# Designing a minibinder for a Paenibacillus Hpt domain

The target is an Hpt domain-containing protein from an unclassified Paenibacillus.

Target sequence: MWGNKTELYHRILRLFVQNHAETAVKIREALQADDIKKAILLVHTLKGIASNIGAIDISSSAYVLQVAMDETILDSQSNYEQLESKLTEVNRKLEGVLAAIDNYMR

Starting minibinder: NSSSSSSKEFEEIFKMEFKIMLQLMQEIIEENKDDPEKREEEIEDVFEFFRKMLLDLAKKYGRTEEEAKELAEKLIKLLQ

Predicted starting complex, target first:
């Protein structure tokens, strides 16, 4: 429980978001290489870890992307534009968390 | 179980999260140079959080707790 350790939690959350910006880049690279299985693994991992640290907006956006990837595999069609849109939303949530932390700490 | 790609993916993800844990510990050490009791408490908190998360990750990839521990020990030597 993070109770009276709000500053430590915000530091953990900031480092998580900063380092997982790299994960979003890796997801995009996997999609561009048509390596959908690697992209799904990375998205599933991001979703789980974001949930564990309480970053619910990030976890929810990663879940939406995961569902879209699963649907792409089932249809045997490359729906890159839809996947790129969902990945952009994941990136927006990551950036939003950094902005919220900066605003809180003022 | 027939995919070496899954094993490589697990190790890459495990390594990234392990590096985040180490980065946090380094920051705690730097931030609390003058308060060793708070430093030790915060390091223990971070360790327990990441230990649970890394074990859950290993379980999702079909790895045992012992395999995850071995990977962590290997990474400590490589990331020195």
């Amino acid at each position: 429980m993070w109770g009276n350790k709000t500053e430590l939690y915000h530091r953990i959350l900031r480092l998580f978001v900063q380092n997982h910006a790299e994960t979003a880049v890796k997801i995009r690279e996997a999609l561009q290489a048509d390596d959908i299985k690697k992209a799904i693994l990375l998205v599933h991992t991001l979703k789980g870890i974001a949930s564990n640290i309480g970053a619910i907006d990030i976890s929810s956006s990663a879940y939406v992307l995961q569902v879209a990837m699963d649907e792409t595999i089932l249809d045997s069609q490359s729906n890159y534009e839809q996947l790129e849109s969902k990945l952009t939303e994941v990136n927006r949530k990551l950036e939003g968390v950094l902005a919220a932390i900066d605003n809180y700490m003022r | 179980n027939s995919s070496s790609s899954s094993s490589k993916e697990f190790e890459e993800i495990f390594k990234m999260e392990f590096k985040i844990m180490l980065q946090l510990m380094q920051e705690i050490i730097e931030e609390n140079k003058d308060d060793p009791e708070k430093r030790e408490e915060e390091i223990e908190d971070v360790f327990e959080f990441f230990r649970k998360m890394l074990l859950d990750l290993a379980k999702k990839y079909g790895r045992t707790e012992e395999e995850a521990k071995e990977l962590a020990e290997k990474l400590i030597k490589l990331l020195q």

Every structure and binding outcome here is a computed prediction, untested by experiment.

## Step 1: E27A

If E27A were the only difference from the reference, for now the starting design, would binding stay the same? No, it is predicted to decrease. The mutation removes a negative charge from the binder's first helix. Neither version has a reliable placement on the target, so no contact explains the drop. Glu27 stays.

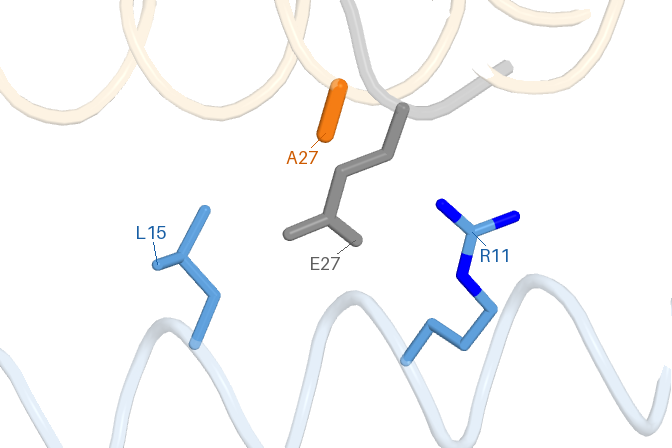
E27A near target Arg11 and Leu15, with the old side chain gray, the new one orange and target residues blue. Here and below, any dashes link polar atoms that lie close in one sampled model; only those that persist from model to model count as bonds in the text.

## Step 2: E9A

Would E9A be expected to raise or lower binding relative to the reference? Neither; it would likely change little. This trims another glutamate from the first helix, but the binding mode remains uncertain, and the mutation is not kept.

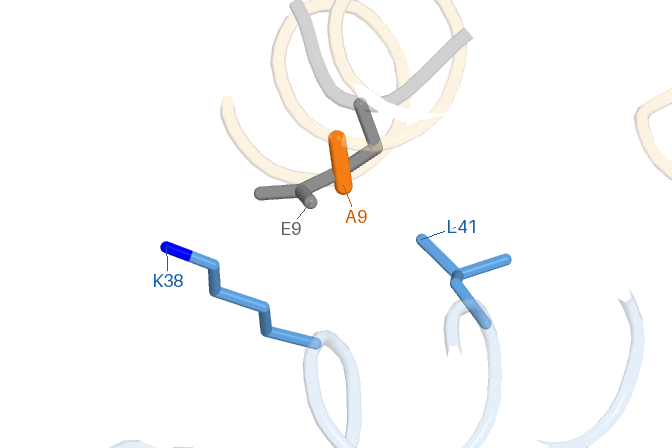
E9A with target Lys38 and Leu41.

## Step 3: L24F and E42L

Do L24F and E42L make the binder stick better? No, predicted binding gets worse. The pair puts an aromatic ring on the first helix and swaps a charge for a hydrophobic side chain on the second. With no dependable pose, the cause is unclear, and both are dropped.

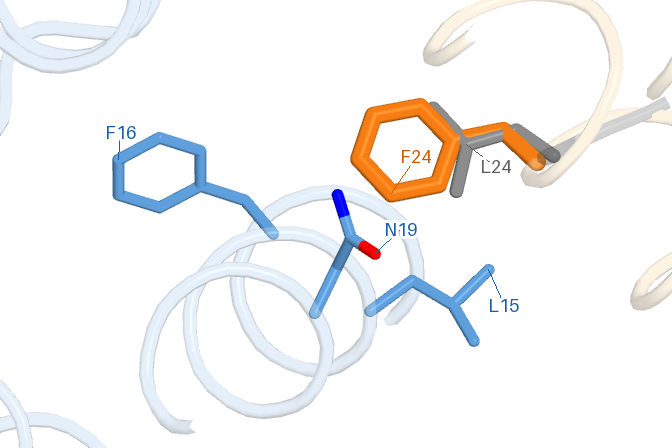
L24F with target Leu15, Phe16 and Asn19, the old binder overlaid on the new pose.

## Step 4: M16Q

Does the M16Q variant bind less or more avidly than the reference? About equally, the prediction says. A polar amide replaces a flexible hydrophobic side chain in the first helix, and the binder still finds no definite position. Met16 stays.

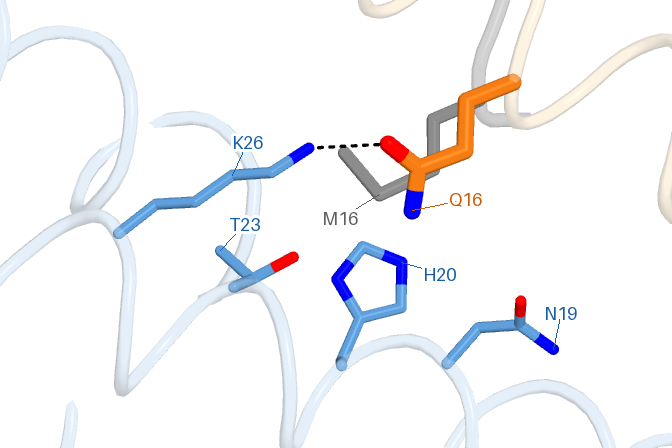
M16Q with target Asn19, His20, Thr23 and Lys26.

## Step 5: I13L

With I13L as the only change, would binding stay the same? Yes, it is predicted to hold roughly steady. Leucine preserves the size and greasiness of this first-helix residue, and the docking remains unresolved. The reference is unchanged.

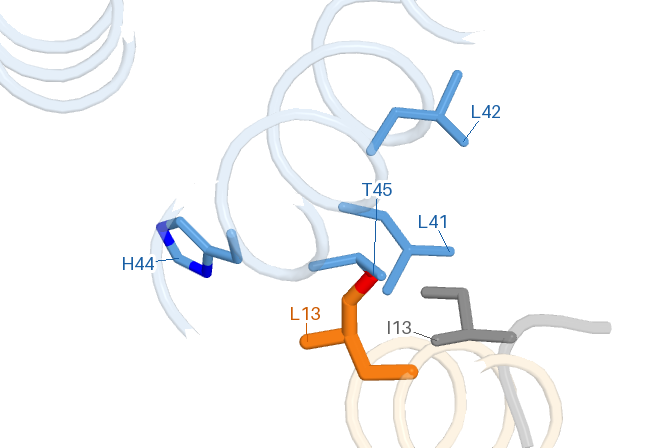
I13L with target Leu41, Leu42, His44 and Thr45.

## Step 6: E12Q and L24F

Would E12Q with L24F be expected to raise or lower binding? Lower it, most likely. The first helix loses a charge and gains a ring, but there are no trustworthy contacts to tell their effects apart. Neither is kept.

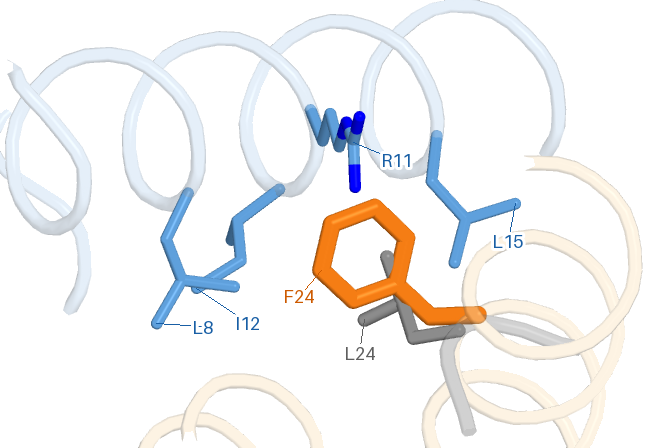
L24F with target Leu8, Arg11, Ile12 and Leu15.

## Step 7: I13K and E31K

Do I13K and E31K improve the binder's grip? No, they weaken it in the model. Both add positive charge to the first helix, one replacing a hydrophobic residue and the other an acid. The pose is too uncertain to show why this hurts, and both are discarded.

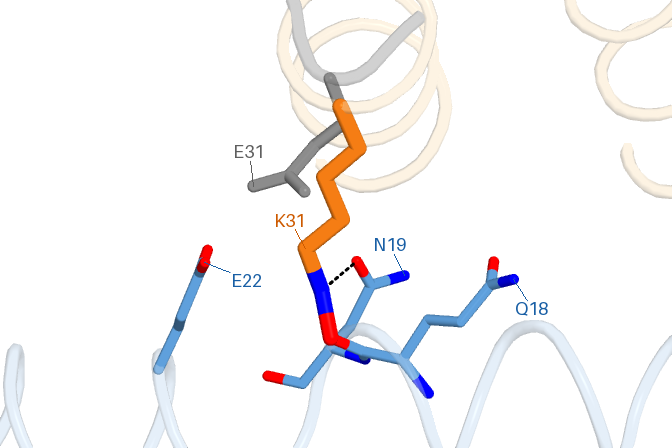
E31K with target Gln18, Asn19 and Glu22, the old binder overlaid on the new pose.

## Step 8: K60R

Is the K60R variant a less or more avid binder than the reference? The two are computed to be about equal. The mutation preserves a positive charge on the second helix. Arg60 rests against target Gly48, whereas the lysine version had no reliable pose, but this brings no clear advantage. Lys60 stays.

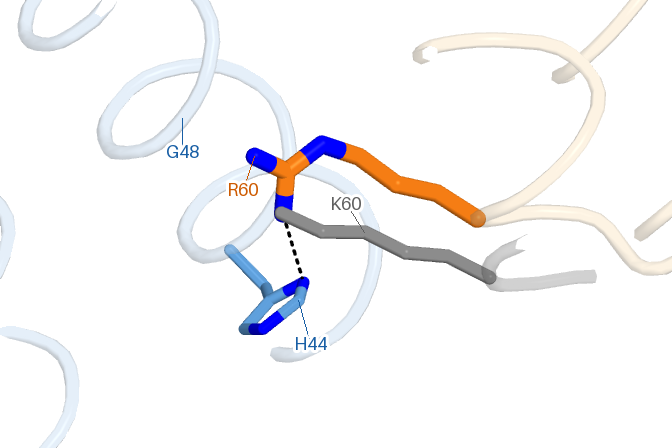
K60R with target His44 and Gly48.

## Step 9: Q23F

If only Q23F changed, would binding stay the same? No, it is predicted to fall. A large ring replaces a polar side chain on the first helix. Neither version docks convincingly, leaving the loss unexplained. Gln23 stays.

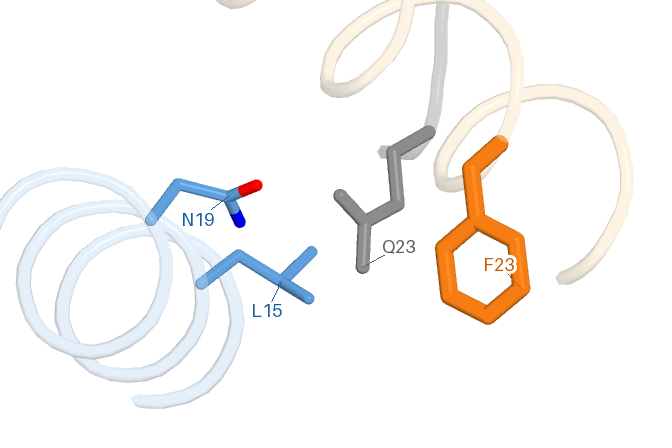
Q23F with target Leu15 and Asn19.

## Step 10: F49Y

Should we expect F49Y to raise or lower binding? Raise it, most likely. The mutation adds a hydroxyl to a ring on the second helix, and the previously unplaced binder now settles with Tyr49 against target Ile12. An aromatic ring suits that hydrophobic neighbor, but phenylalanine has one too, so this contact alone does not explain the gain. The F49Y design becomes the reference.

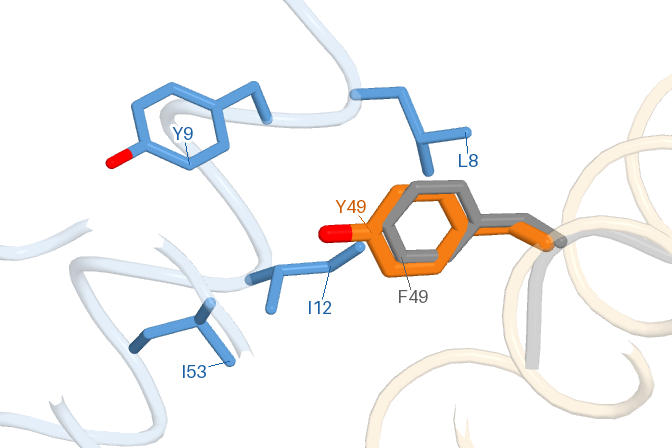
F49Y with target Leu8, Tyr9, Ile12 and Ile53, the old binder overlaid on the new pose.

## Step 11: I13Q and L24F

Do I13Q and L24F help the binder hold on? No, predicted binding becomes far worse. In the reference, binder Ile13 lies against target Thr45 and Ile49, while binder Leu24 nestles against target Arg11, Ile12 and Leu15. With both first-helix mutations, the defined pose disappears.

Glutamine may suit its partly hydrophobic patch poorly, or phenylalanine may be too bulky. Every variant containing L24F has lost ground, but it has never been tried alone. Both mutations are dropped.

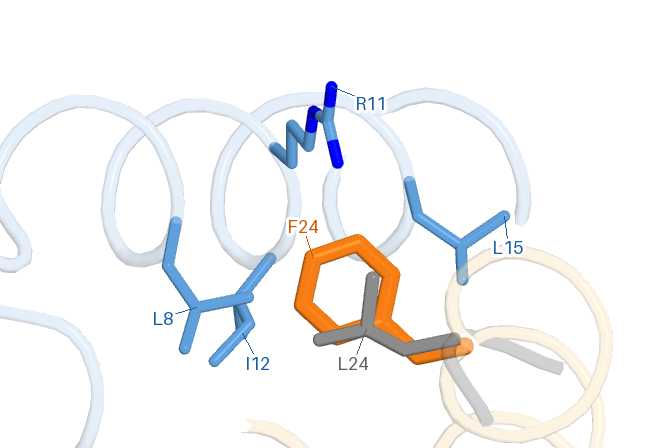
L24F with target Leu8, Arg11, Ile12 and Leu15.

## Step 12: E12D

Does the E12D variant bind less or more avidly? Far less avidly, according to the model. Binder Glu12, on the first helix, leans on target Leu41; with aspartate there, the binder has no reliable placement. The charge is unchanged, so the missing methylene may matter, perhaps by providing reach and a little nonpolar surface for the leucine. Glu12 stays.

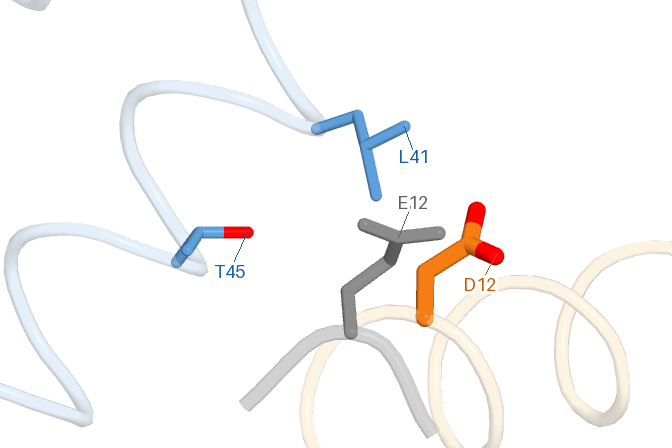
E12D with target Leu41 and Thr45.

## Step 13: E17D and L24A

If E17D and L24A were the only differences, would binding stay the same? No, it is predicted to increase. Both shorten side chains on the first helix. Binder Asp17 keeps the glutamate's hydrogen bond to target Asn52 but gives up its contact with target Ile49. Binder Ala24 still touches target Arg11, though it no longer reaches Ile12 or Leu15.

Elsewhere, binder Gln23 gains contact with target Leu15, binder Met53 leaves target Ile53, and binder Glu42 comes close to the like-charged target Glu7. Smaller side chains may let the helix seat more comfortably despite those costs, though neither mutation can be credited alone. Both enter the reference.

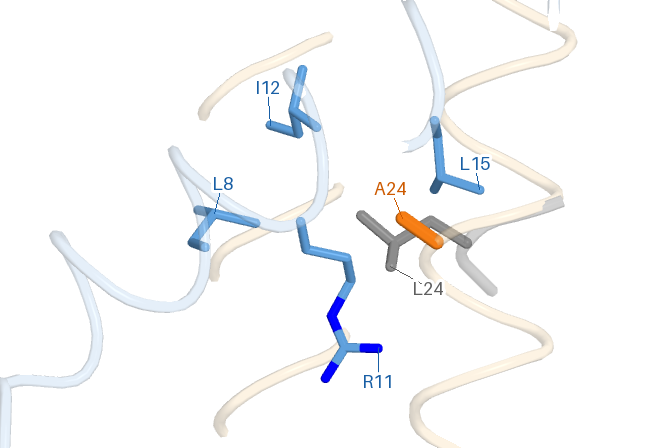
L24A with target Leu8, Arg11, Ile12 and Leu15.

## Step 14: F18N

Would F18N be expected to raise or lower binding? Raise it, and by a large margin. Yet neither the phenylalanine nor the small, polar asparagine at this first-helix position makes lasting contact with the target.

Instead, the binder shifts. Its Ile13 leaves target Thr45, Gly48 and Ile49, while its Met16 meets target Leu41, its Ile20 meets target Ile49, and its Tyr49 meets target Tyr9. The effect appears indirect: removing the ring may alter how the binder's helices sit together, allowing a better hydrophobic fit. F18N is carried forward.

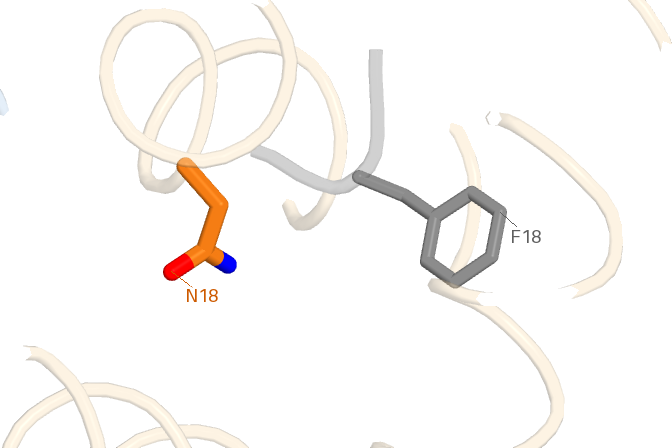
F18N with the old binder overlaid on the new pose and no target residue close enough to draw.

## Step 15: D17N and E31D

Do D17N and E31D make the binder stick better? No, they make modelled binding far worse. On the first helix, binder Asp17 now hydrogen bonds to target His44, whereas neutral Asn17 bonds to target Asn52. Position 31 keeps its salt bridge to target Arg11 despite being shortened.

The pose also shifts, undoing much of the previous rearrangement. Binder Ile13 returns to its old patch, while binder Met16, Ile20 and Val46 lose target Leu41, Ile49 and Leu8, respectively. That lost packing plausibly explains the decline, but either mutation could trigger it. Neither is kept.

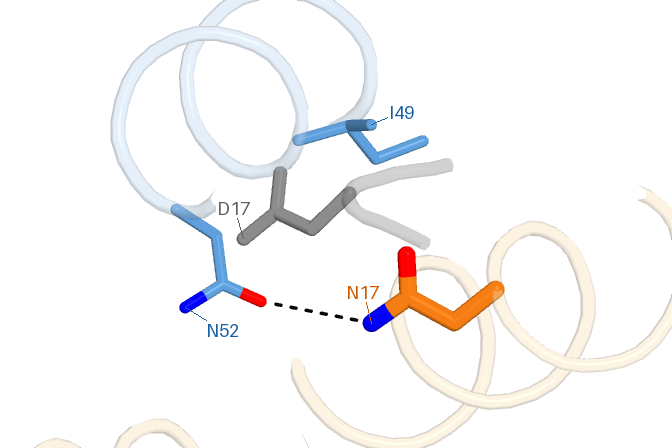
D17N with target Ile49 and Asn52, the old binder overlaid on the new pose.

## Step 16: R39A and Y49F

Does the variant with R39A and Y49F bind less or more avidly? About equally, by prediction. Both sites are on the second helix, where position 39 has no persistent target contact in either form. Binder Tyr49 touches target Leu8, Tyr9, Ile12 and Asn52, and hydrogen bonds to Asn52, including its backbone. Phe49 retains only the packing against Tyr9 and Ile12.

The hydroxyl that helped in step 10 thus seems dispensable in this later design, unless R39A offsets its loss. The reference stands.

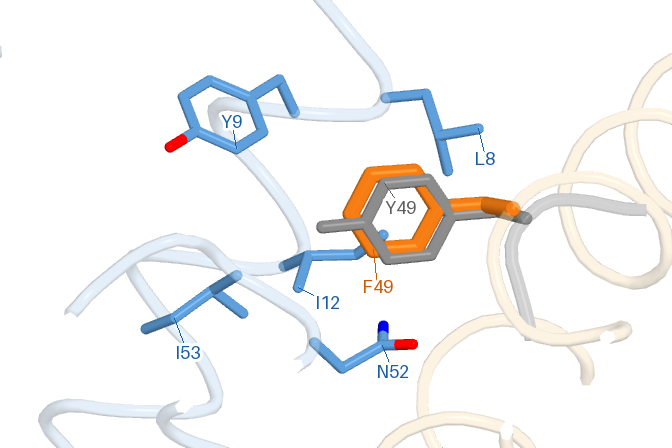
Y49F with target Leu8, Tyr9, Ile12, Asn52 and Ile53.

## Step 17: Q23V

With Q23V as the sole difference, would binding stay the same? Yes, it is expected to be much the same. Binder Gln23, on the first helix, touches target Leu15 and hydrogen bonds to target Asn19. Valine keeps only the leucine contact, suggesting that the hydrogen bond adds little or that a more hydrophobic side chain compensates. Gln23 stays.

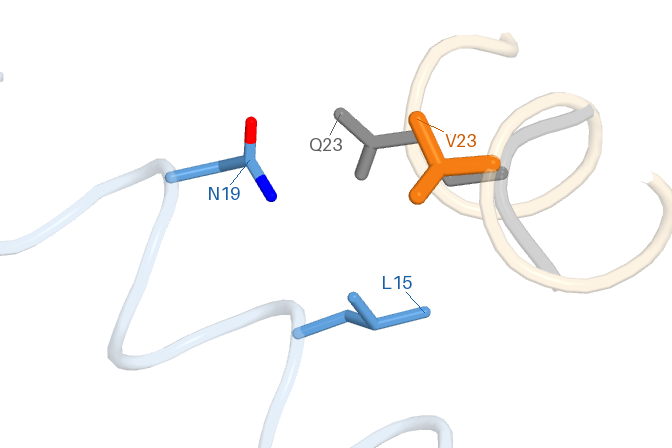
Q23V with target Leu15 and Asn19.

## The resulting design

The best design comes from step 14 and carries E17D, F18N, L24A and F49Y. It has a confidently modelled interface and is predicted to bind far better than the start.

Final sequence: NSSSSSSKEFEEIFKMDNKIMLQAMQEIIEENKDDPEKREEEIEDVFEYFRKMLLDLAKKYGRTEEEAKELAEKLIKLLQ

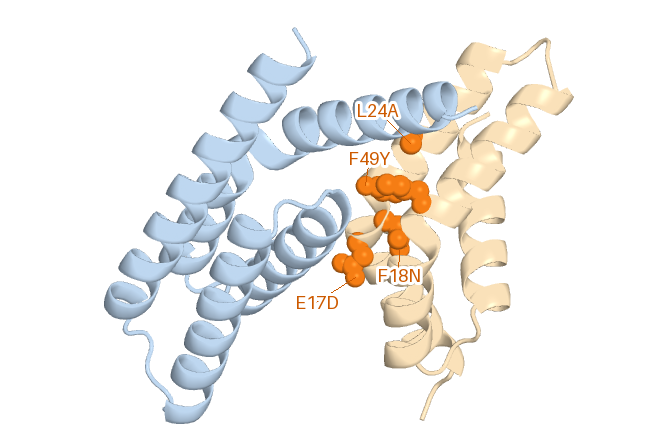
The final complex, with the target pale blue, the binder pale orange and the side chains that differ from the start as orange spheres.

## What this target wants

The predictions favor hydrophobic side chains from both binder helices laid across the target's helical face. Binder Ile20 covers target Leu15, Phe16 and Ile49, while Met16 meets target Leu41. From the second helix, Val46 meets target Leu8, aromatic residues at 49 and 50 cover target Ile12, and Met53 touches target Asn52. Tyrosine at 49 helps establish a pose, though phenylalanine appears tolerable later.

Polar contacts surround this core. Binder Glu27 forms salt bridges with target Arg11 and Arg14, Glu31 with target Arg11, and Asp45 with target Lys5, so acids suit these positions. Binder Asp17 hydrogen bonds to target His44, and binder Lys19 and Gln23 to target Asn19, although valine also serves at 23.

The models also favor asparagine over phenylalanine at binder position 18, away from the interface, and the shorter Asp17 and Ala24 as a pair. They argue against removing the acid at 27, putting phenylalanine at 23 or shortening Glu12, each judged in an earlier design. They also disfavor combining D17N with E31D and, more tentatively, placing a bulky ring at 24.